The binder covers a largely hydrophobic surface on a bacterial CheW-like domain-containing protein, where a few strands and their neighbouring loops lie beside a helical stretch near the C-terminus.

Target sequence: MKGDKIIIALDAGKFAIQTTAVAGVVEVEKLPFLPGRAGFVTGIISFRNEPVAVVDLAMALGDFSPAERSTHKVIVLRDKGRTLGMDIGEAALSFLWDEEIGGKTTDEKGLFTSGRIYAKDSTIEIIDWPALFNETSRMLTTEENVKKSPNS

Starting binder, a 94-residue minibinder: NEEEEEELLILLFALLAEELGMDGEEFLDGVKDAIEKAREDGSDDFEKLLELFEDYLADYYDFDDEQKEVFENFVMYLSVIFSFFEYDREERRQ

Computed backbone of the complex, before any changes:
């Protein structure tokens, strides 16, 4: 990997992930069927023969009307106990060194963000992908998300 | 807990039957029988449950290519669900 962070440019703003969390980037044309739709969990992919849950990043960050897409760029995030796919759609991404990004980092937490970088020309929010993973696990393994109605 | 996991699995299989255009009641009876048999063997093993489910499908349905694709995607989805069940169990042990 060439950089300290991936910078993702969504319509809502710029977001960052540590490059050390990135296991790969996969481009797919279609996300498979997902019964019992669970919020921003939108599909499943195969990565190195391993099925991986995929979250729509824009939806997770509050964009409730994402455009339909012909392709999906999925950033696969991994540490020792967790793997998660993060669909950034067609958003631009860049691998940047911390010196190229610059700025001051603070611990301003949001729902799925853990801090901010106040760079010269922009504010970049740091994605808390462990928080995304934990919420994905809760959404997929909790019957209440599917059992709110007897006929659902 | 096991009861909540079973209820979720039954619901997911009901959604699969709907997507495949199958008789939900008959299909779910087969799924419940497969779960019961796996439990009698003392196994929560995903591979065993999937094997019994595939045997059920072979006995009752001849899927076209589109239905086979739906089924294969569902198997991937179940694999992810089981991996999250395992992760949650590991977290509770600490």
């Amino acid at each position: 990997m060439k950089g300290d962070k991936i910078i993702i440019a969504l319509d809502a703003g710029k977001f960052a992930i540590q490059t050390t969390a990135v296991a790969g980037v996969v481009e797919v044309e279609k996300l498979p069927f997902l019964p019992g739709r669970a919020g921003f969990v939108t599909g499943i992919i195969s990565f190195r023969n391993e099925p991986v849950a995929v979250v729509d990043l824009a939806m997770a960050l509050g964009d409730f009307s994402p455009a339909e897409r012909s392709t999906h760029k999925v950033i696969v995030l991994r540490d020792k106990g967790r793997t998660l796919g993060m669909d950034i759609g067609e958003a631009a991404l860049s691998f940047l060194w911390d010196e190229e990004i610059g700025g001051k980092t603070t611990d301003e937490k949001g729902l799925f963000t853990s801090g901010r970088i106040y760079a010269k020309d922009s504010t970049i929010e740091i994605i808390d992908w462990p928080a995304l993973f934990n919420e994905t696990s809760r959404m997929l393994t909790t019957e209440e998300n599917v059992k709110k109605s007897p006929n659902s | 807990n096991e009861e909540e996991e079973e209820e979720l699995l039954i619901l997911l299989f009901a959604l699969l039957a709907e997507e495949l255009g199958m008789d939900g009641e008959e299909f779910l009876d087969g799924v419940k029988d497969a779960i019961e048999k796996a439990r009698e063997d003392g196994s929560d093993d995903f591979e065993k449950l999937l094997e019994l489910f595939e045997d059920y499908l072979a006995d009752y349905y001849d899927f076209d290519d589109e239905q086979k694709e739906v089924f294969e995607n569902f198997v991937m989805y179940l694999s992810v669900i089981f991996s999250f069940f395992e992760y949650d169990r590991e977290e509770r042990r600490q």

At the start, binder helix 4 runs across the target's strand residues I44, P51 and A53 and its helical face at F133, S137 and L140. Binder helix 1 lies alongside, reaching target P35 and the stretch from T141 to K147. All structures and outcomes here are computed rather than measured, so every statement about binding is a prediction from a modelled interface. Each candidate makes replacements in the working design, the best binder so far, and is compared with it.

## Candidate 1: position 84

F84->M replaces a helix 4 ring that rests against target A53, F133, T136, S137 and L140. The change is predicted to be tolerated, with no real gain, so F84 stays. Methionine keeps only S137 and L140, which suggests that the ring's wider reach is dispensable.

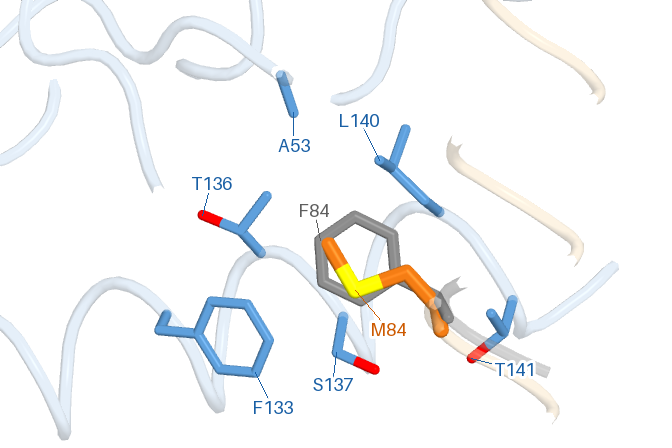
F84->M near target A53, F133, S137 and L140, with the old side chain gray, the new one orange and target residues blue. The close-ups each come from a single predicted structure, whose polar contacts are dashed; a bond that most other predictions lack is treated as absent in the text.

## Candidate 2: positions 4, 11, 19 and 77

E4->G, L11->I, E19->P and Y77->Q come together. Binder E4 has no lasting contact, L11 meets target V146 and K147, and E19 meets F33. Binder Y77 lies against target L34, P35, I44 and L140 and hydrogen-bonds to the P35 backbone.

Predicted affinity decreases sharply, and the binder cannot be placed reliably. Glycine and proline may weaken helix 1, and glutamine is polar for so greasy a site, but these effects cannot be separated.

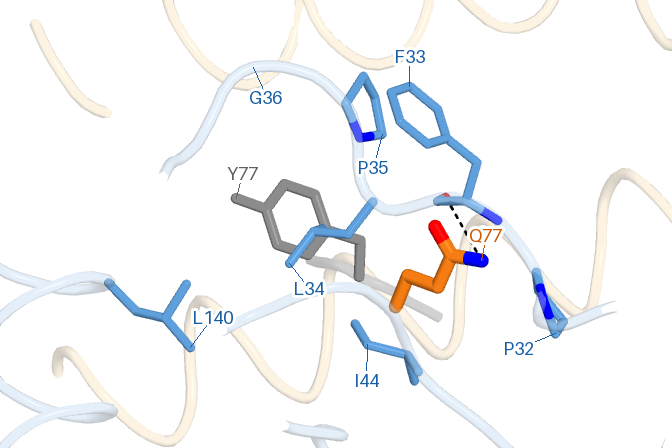
Y77->Q near target L34, P35, I44 and L140.

## Candidate 3: positions 4, 7, 77 and 81

The replacements are E4->F, E7->R, Y77->E and I81->L. Binder E4 is free of the target, E7 sits near the like charge of target E143, Y77 covers the L34 and I44 patch, and I81 grazes L140 and T141.

This candidate scores far below the working design, with no dependable binding mode. Burying a carboxylate at position 77 is a plausible cost, and could mask any benefit from the others.

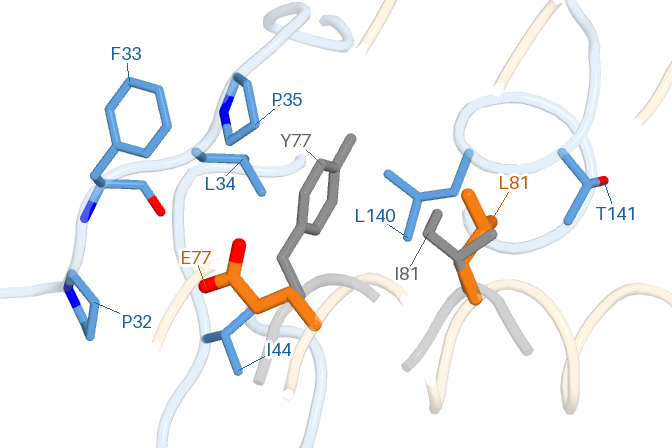
Y77->E and I81->L, laid onto the earlier design's pose, near target L34, I44, L140 and T141.

## Candidate 4: positions 4, 7, 74 and 84

E4->A and E7->I remove two acids, the second close to target E143. F74->E replaces a ring touching target P35, and F84->L the ring over F133 and L140.

The set is predicted to be severely damaging, and the complex is left uncertain. Since methionine was tolerated at 84, I suspect the new charge at 74 more than the leucine, though neither is tested alone.

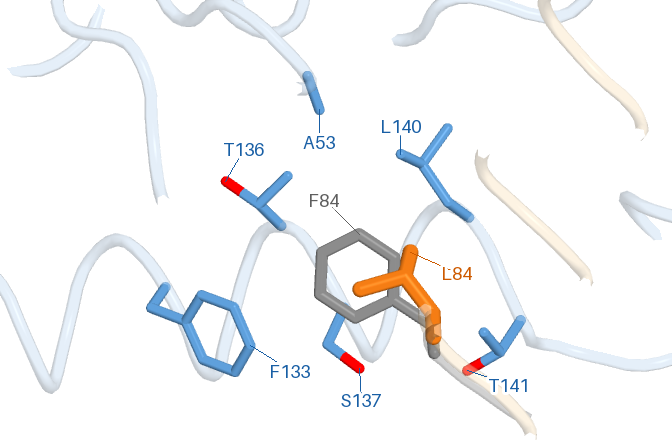
F84->L near target A53, F133, S137 and L140.

## Candidate 5: positions 7, 73, 87 and 88

Here we have E7->N, N73->I, Y87->E and D88->Y. Binder E7 neighbours target E143, N73 touches P32, Y87 rests on G81, R82 and F133, and D88 just brushes S137.

Predicted affinity decreases, and no clear arrangement emerges. Glutamate at 87 might have paired with target R82, but it gives up an aromatic surface against F133, which may be part of the loss.

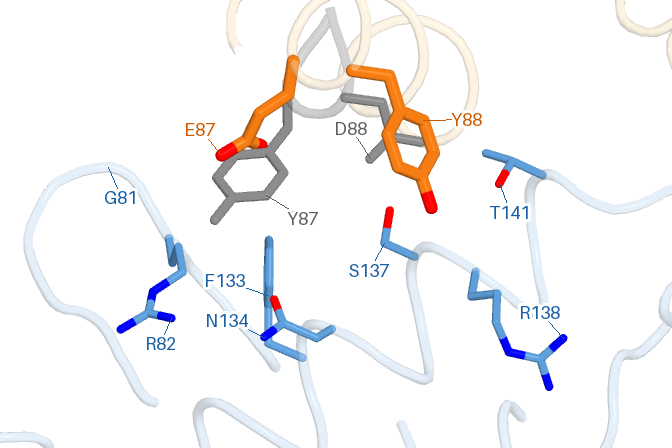
Y87->E and D88->Y near target G81, R82, F133 and S137.

## Candidate 6: position 15

L15->P changes a helix 1 leucine in contact with target P35. It scores below the working design, and the docking becomes unreliable. Proline lacks the amide hydrogen that a helix needs, so distortion of helix 1 is the likely cause.

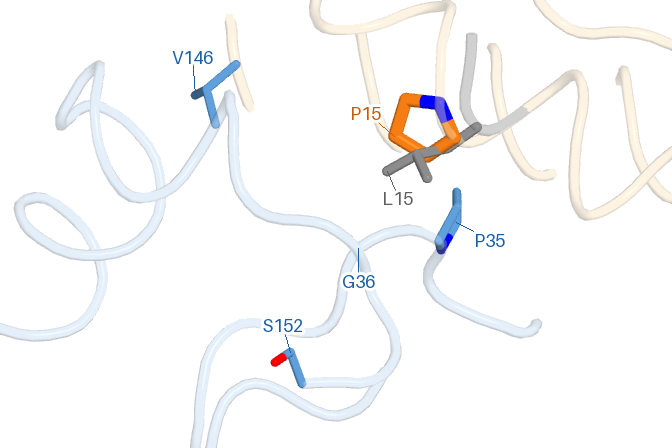
L15->P near target P35, G36 and V146.

## Candidate 7: position 7

E7->R, now alone, reverses the charge facing target E143. It is predicted to be advantageous and enters the working design. Arginine forms a salt bridge with E143, apparently turning repulsion into attraction. The same replacement was in candidate 3, so the other changes there probably overwhelmed it.

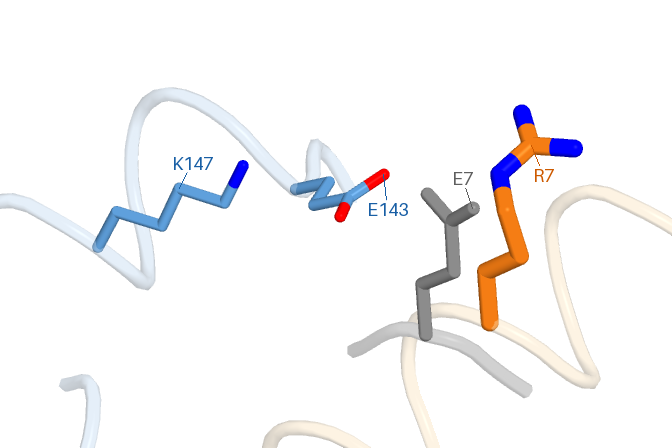
E7->R near target E143 and K147.

## Candidate 8: positions 8, 12, 19 and 76

This candidate combines L8->F, L12->F, E19->D and M76->E. Binder L8 contacts target T141 and V146, L12 skims P35 and V146, and E19 meets F33. Binder M76 lies across target I44, I45, S46 and P51.

Predicted affinity falls steeply, and the model settles on no trustworthy complex. The new rings may crowd helix 1, while glutamate is a poor chemical match for the mostly nonpolar strand surface.

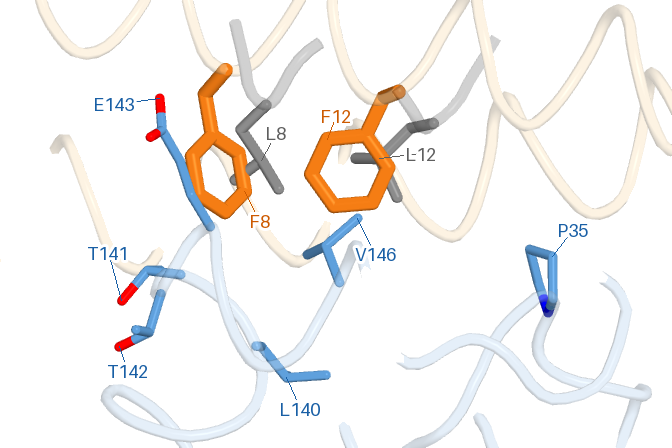
L8->F and L12->F near target P35, T141, E143 and V146.

## Candidate 9: positions 8, 77, 80 and 87

L8->M, Y77->Q, V80->M and Y87->D all alter contact residues. Binder L8 meets target T141 and V146, and Y77 the L34 and I44 patch. Binder V80 sits on target I44, P51 and V52, and Y87 on G81, R82 and F133.

The result scores far below the working design and lacks a credible placement. Making both tyrosines smaller and more polar probably strips hydrophobic cover from helix 4, though the methionines could also contribute.

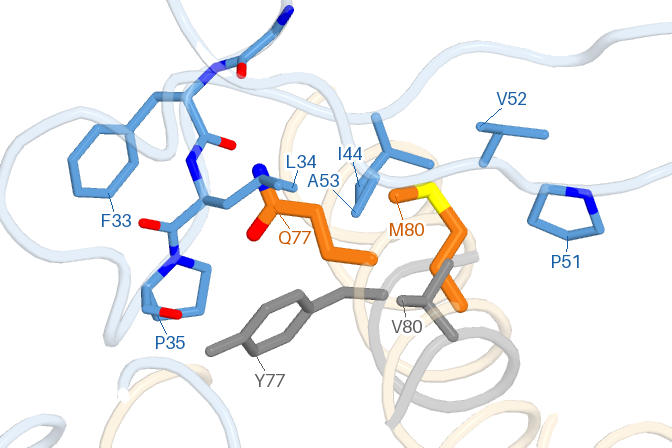
Y77->Q and V80->M, laid onto the earlier design's pose, near target L34, I44, P51 and V52.

## Candidate 10: positions 7, 19, 76 and 77

R7->H alters the salt-bridge partner of target E143, and E19->H the neighbour of F33. M76->I changes the residue over target I44 and P51, and Y77->F removes the hydroxyl beside the P35 backbone.

Together they are predicted to be strongly damaging, with the binder's position unresolved. Histidine, shorter and mostly neutral, is unlikely to keep the salt bridge, but that alone hardly explains so large a drop.

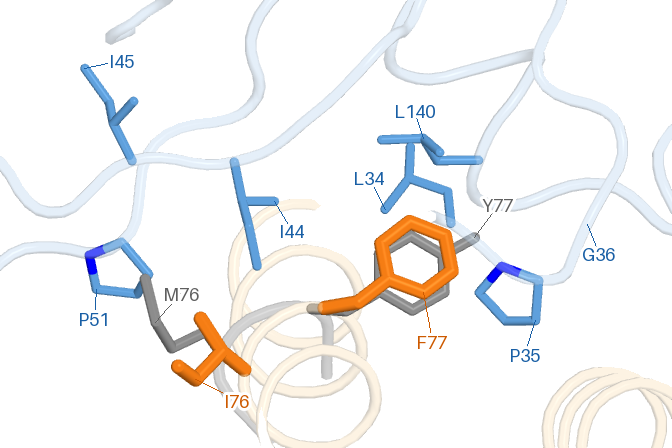
Y77->F and M76->I near target L34, P35, I44 and P51.

## Candidate 11: positions 12, 15, 77 and 88

The replacements are L12->Y, L15->N, Y77->L and D88->Q. In the working design, L12 and L15 only graze target P35 and V146, and D88 has no persistent partner. Binder Y77 still covers target L34, P35, I44 and L140, with its hydrogen bond to P35.

Predicted affinity increases, and all four are carried forward. Binder Y12 hydrogen-bonds to the backbone of target L140 and leans on V146, N15 bonds to the V146 backbone, and Q88 bonds to S137 and T141. Binder L77 keeps the contacts with target L34 and I44, so neither a ring nor the P35 hydrogen bond is essential in this setting. The new polar contacts plausibly drive the gain, though the credit belongs to the group.

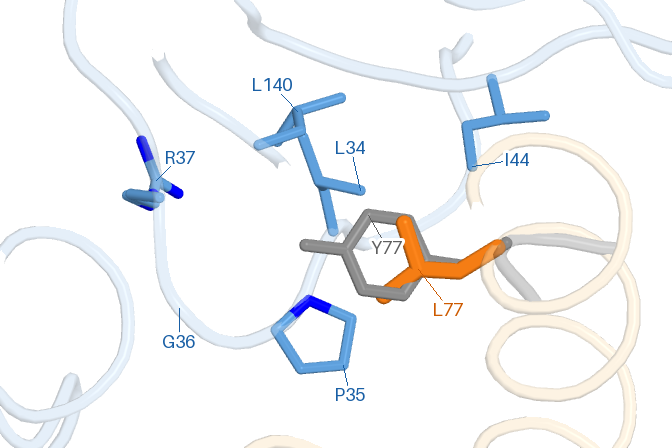
Y77->L near target L34, P35, I44 and L140.

## Candidate 12: positions 7, 12, 18 and 88

R7->Y, Y12->L, E18->K and Q88->H are made together. Binder R7 pairs with target E143, Y12 bonds to the L140 backbone, E18 brushes P150 and N151, and Q88 bonds to S137 and T141.

This scores far below the working design. Binder Y7 offers target E143 a hydrogen bond in place of the salt bridge, L12 retains only the V146 contact, H88 bonds only to S137, and K18 remains peripheral. Several weakened polar anchors probably add up.

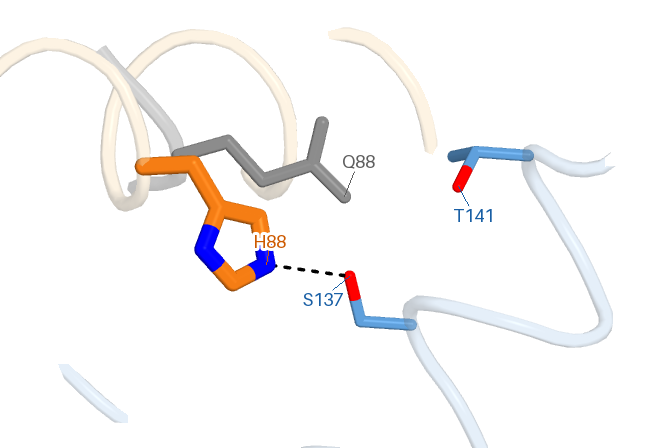
Q88->H near target S137 and T141.

## Candidate 13: position 12

Y12->F removes just the hydroxyl from the residue that bonds to the target L140 backbone and touches V146. The replacement is predicted to be damaging. The ring still meets V146, but the hydrogen bond is gone, which is good evidence that this bond contributes to the predicted affinity.

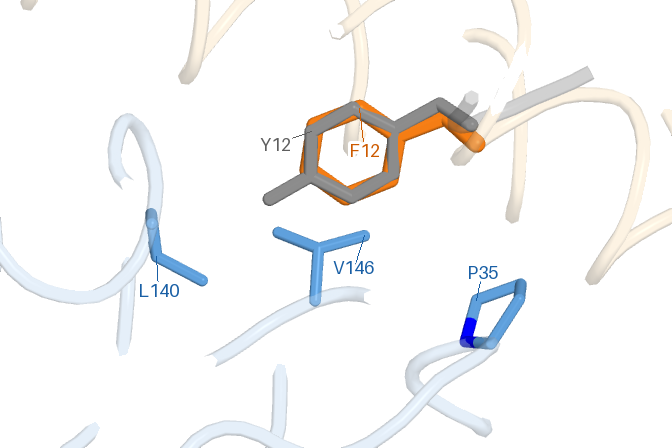
Y12->F near target P35, L140 and V146.

## Candidate 14: position 81

I81->V shortens a helix 4 side chain resting on target L140. Predicted affinity is essentially unchanged, and I81 is kept. Valine only just reaches L140 and T141, so close contact here seems to add little.

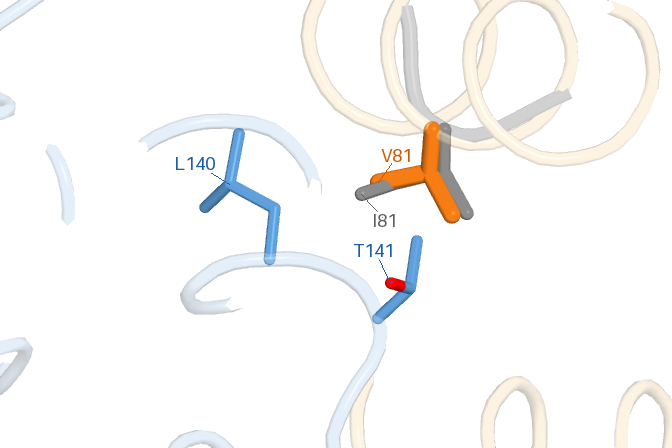
I81->V near target L140 and T141.

## Candidate 15: positions 18, 19, 73 and 84

This set is E18->T, E19->S, N73->A and F84->Y. Binder E18 skims target P150 and N151, E19 contacts F33, and N73 lightly touches P32 and F33. Binder F84 covers target F133, T136, S137 and L140.

The set is predicted to be tolerated, without improvement, and is not adopted. Binder T18 meets target N151, S19 and A73 make only glancing contacts, and Y84 keeps much of the old footprint while adding T141. These positions appear permissive, unless gains and losses cancel.

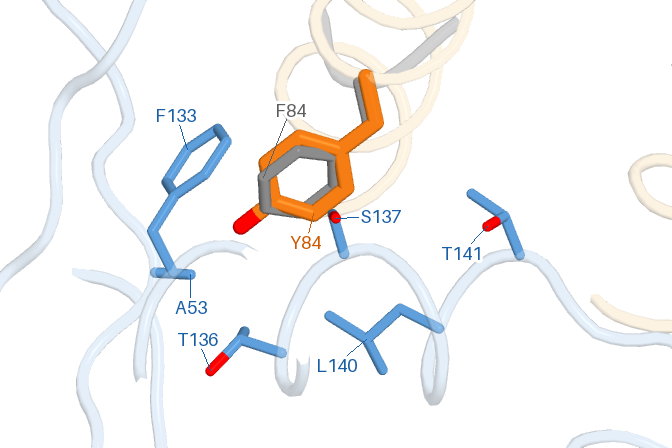
F84->Y near target F133, S137, L140 and T141.

## Candidate 16: positions 8, 18, 81 and 84

L8->H, E18->T, I81->Q and F84->E come next. Binder L8 lies against target T141, E143 and V146, E18 is at the fringe near N151, and I81 and F84 both contact L140.

Predicted affinity decreases greatly, and the complex is no longer well defined. T18 was part of a tolerated set, so the likelier cause is the swap of three hydrophobic residues for polar ones, including a charge beside target L140.

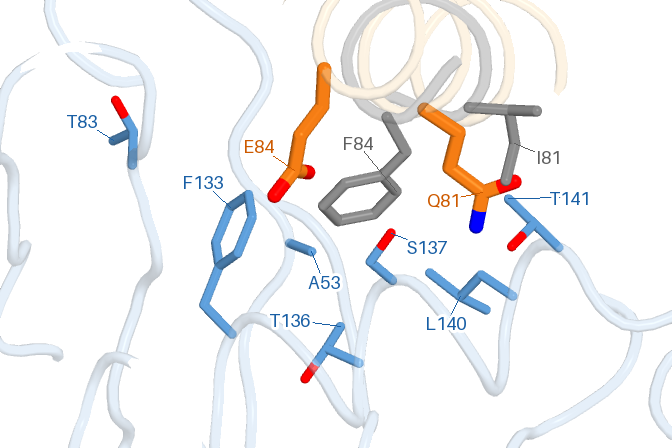
F84->E and I81->Q, laid onto the earlier design's pose, near target F133, S137, L140 and T141.

## Candidate 17: positions 8, 60, 80 and 84

The replacements are L8->V, Y60->H, V80->I and F84->I. Binder L8 touches target T141, E143 and V146, while Y60, on helix 3, has no regular target contact. Binder V80 sits on target I44, P51 and V52, and F84 spans F133 to L140.

The candidate scores above the working design and takes its place. Binder I80 now also reaches target A53, I84 fits against S137, L140 and T141, V8 keeps only T141, and H60 stays out of the interface. A better fit of branched aliphatic side chains may explain the gain, though no replacement is isolated. It comes despite binder Q88 losing its hydrogen bonds.

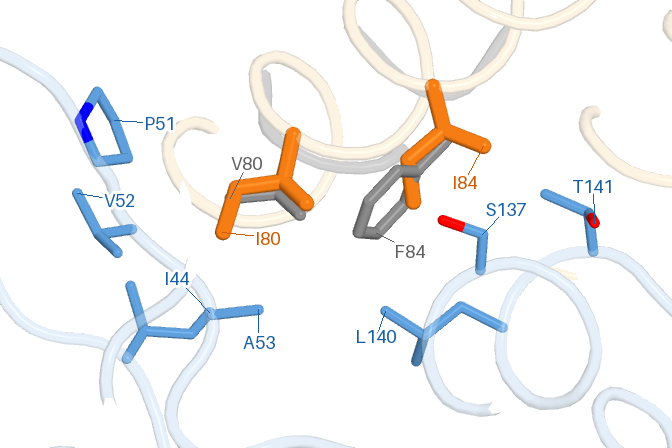
F84->I and V80->I near target I44, P51, A53, S137 and L140.

## Candidate 18: position 8

V8->F puts a ring in place of the small side chain against target T141. It is predicted to be heavily damaging. Phenylalanine touches more of the target, T141, T142 and E143, but binder R7 loses its close packing against E143. The bulk may disturb how helix 1 sits, although the contacts do not fully explain the size of the loss.

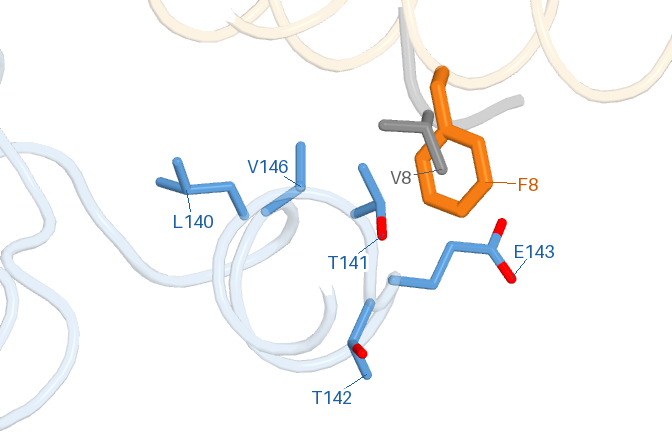
V8->F near target T141, T142 and E143.

## What the target wants

The best design is candidate 17, which scores far above the start and has a confidently modelled interface. It carries E7->R, L8->V, L12->Y, L15->N, Y60->H, Y77->L, V80->I, F84->I and D88->Q.

Final sequence: NEEEEERVLILYFANLAEELGMDGEEFLDGVKDAIEKAREDGSDDFEKLLELFEDYLADHYDFDDEQKEVFENFVMLLSIIFSIFEYQREERRQ

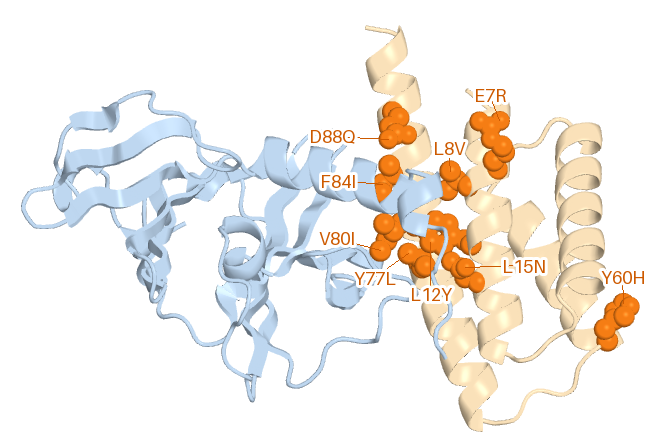
The final complex, with the target pale blue, the binder pale orange and side chains that differ from the start as orange spheres.

The predictions favor a hydrophobic face on binder helix 4. M76, L77 and I80 cover the target's I44 region, I81, I84 and F85 meet L140 and T141, and Y87 rests on G81, R82 and F133. Position 84 accepts aliphatic or aromatic side chains, and 81 tolerates valine.

On helix 1, they favor arginine at 7 opposite target E143 and tyrosine at 12 bonding to the L140 backbone, each supported by a single replacement. A compact residue at 8, leucine at 11 and asparagine at 15, which bonds to the target V146 backbone, complete that face, with less direct evidence.

They argue against proline within helix 1, a bulky ring at 8 and loss of the hydroxyl at 12. Acidic or polar replacements on the hydrophobic face of helix 4 also look best avoided, although these were only tried in combination.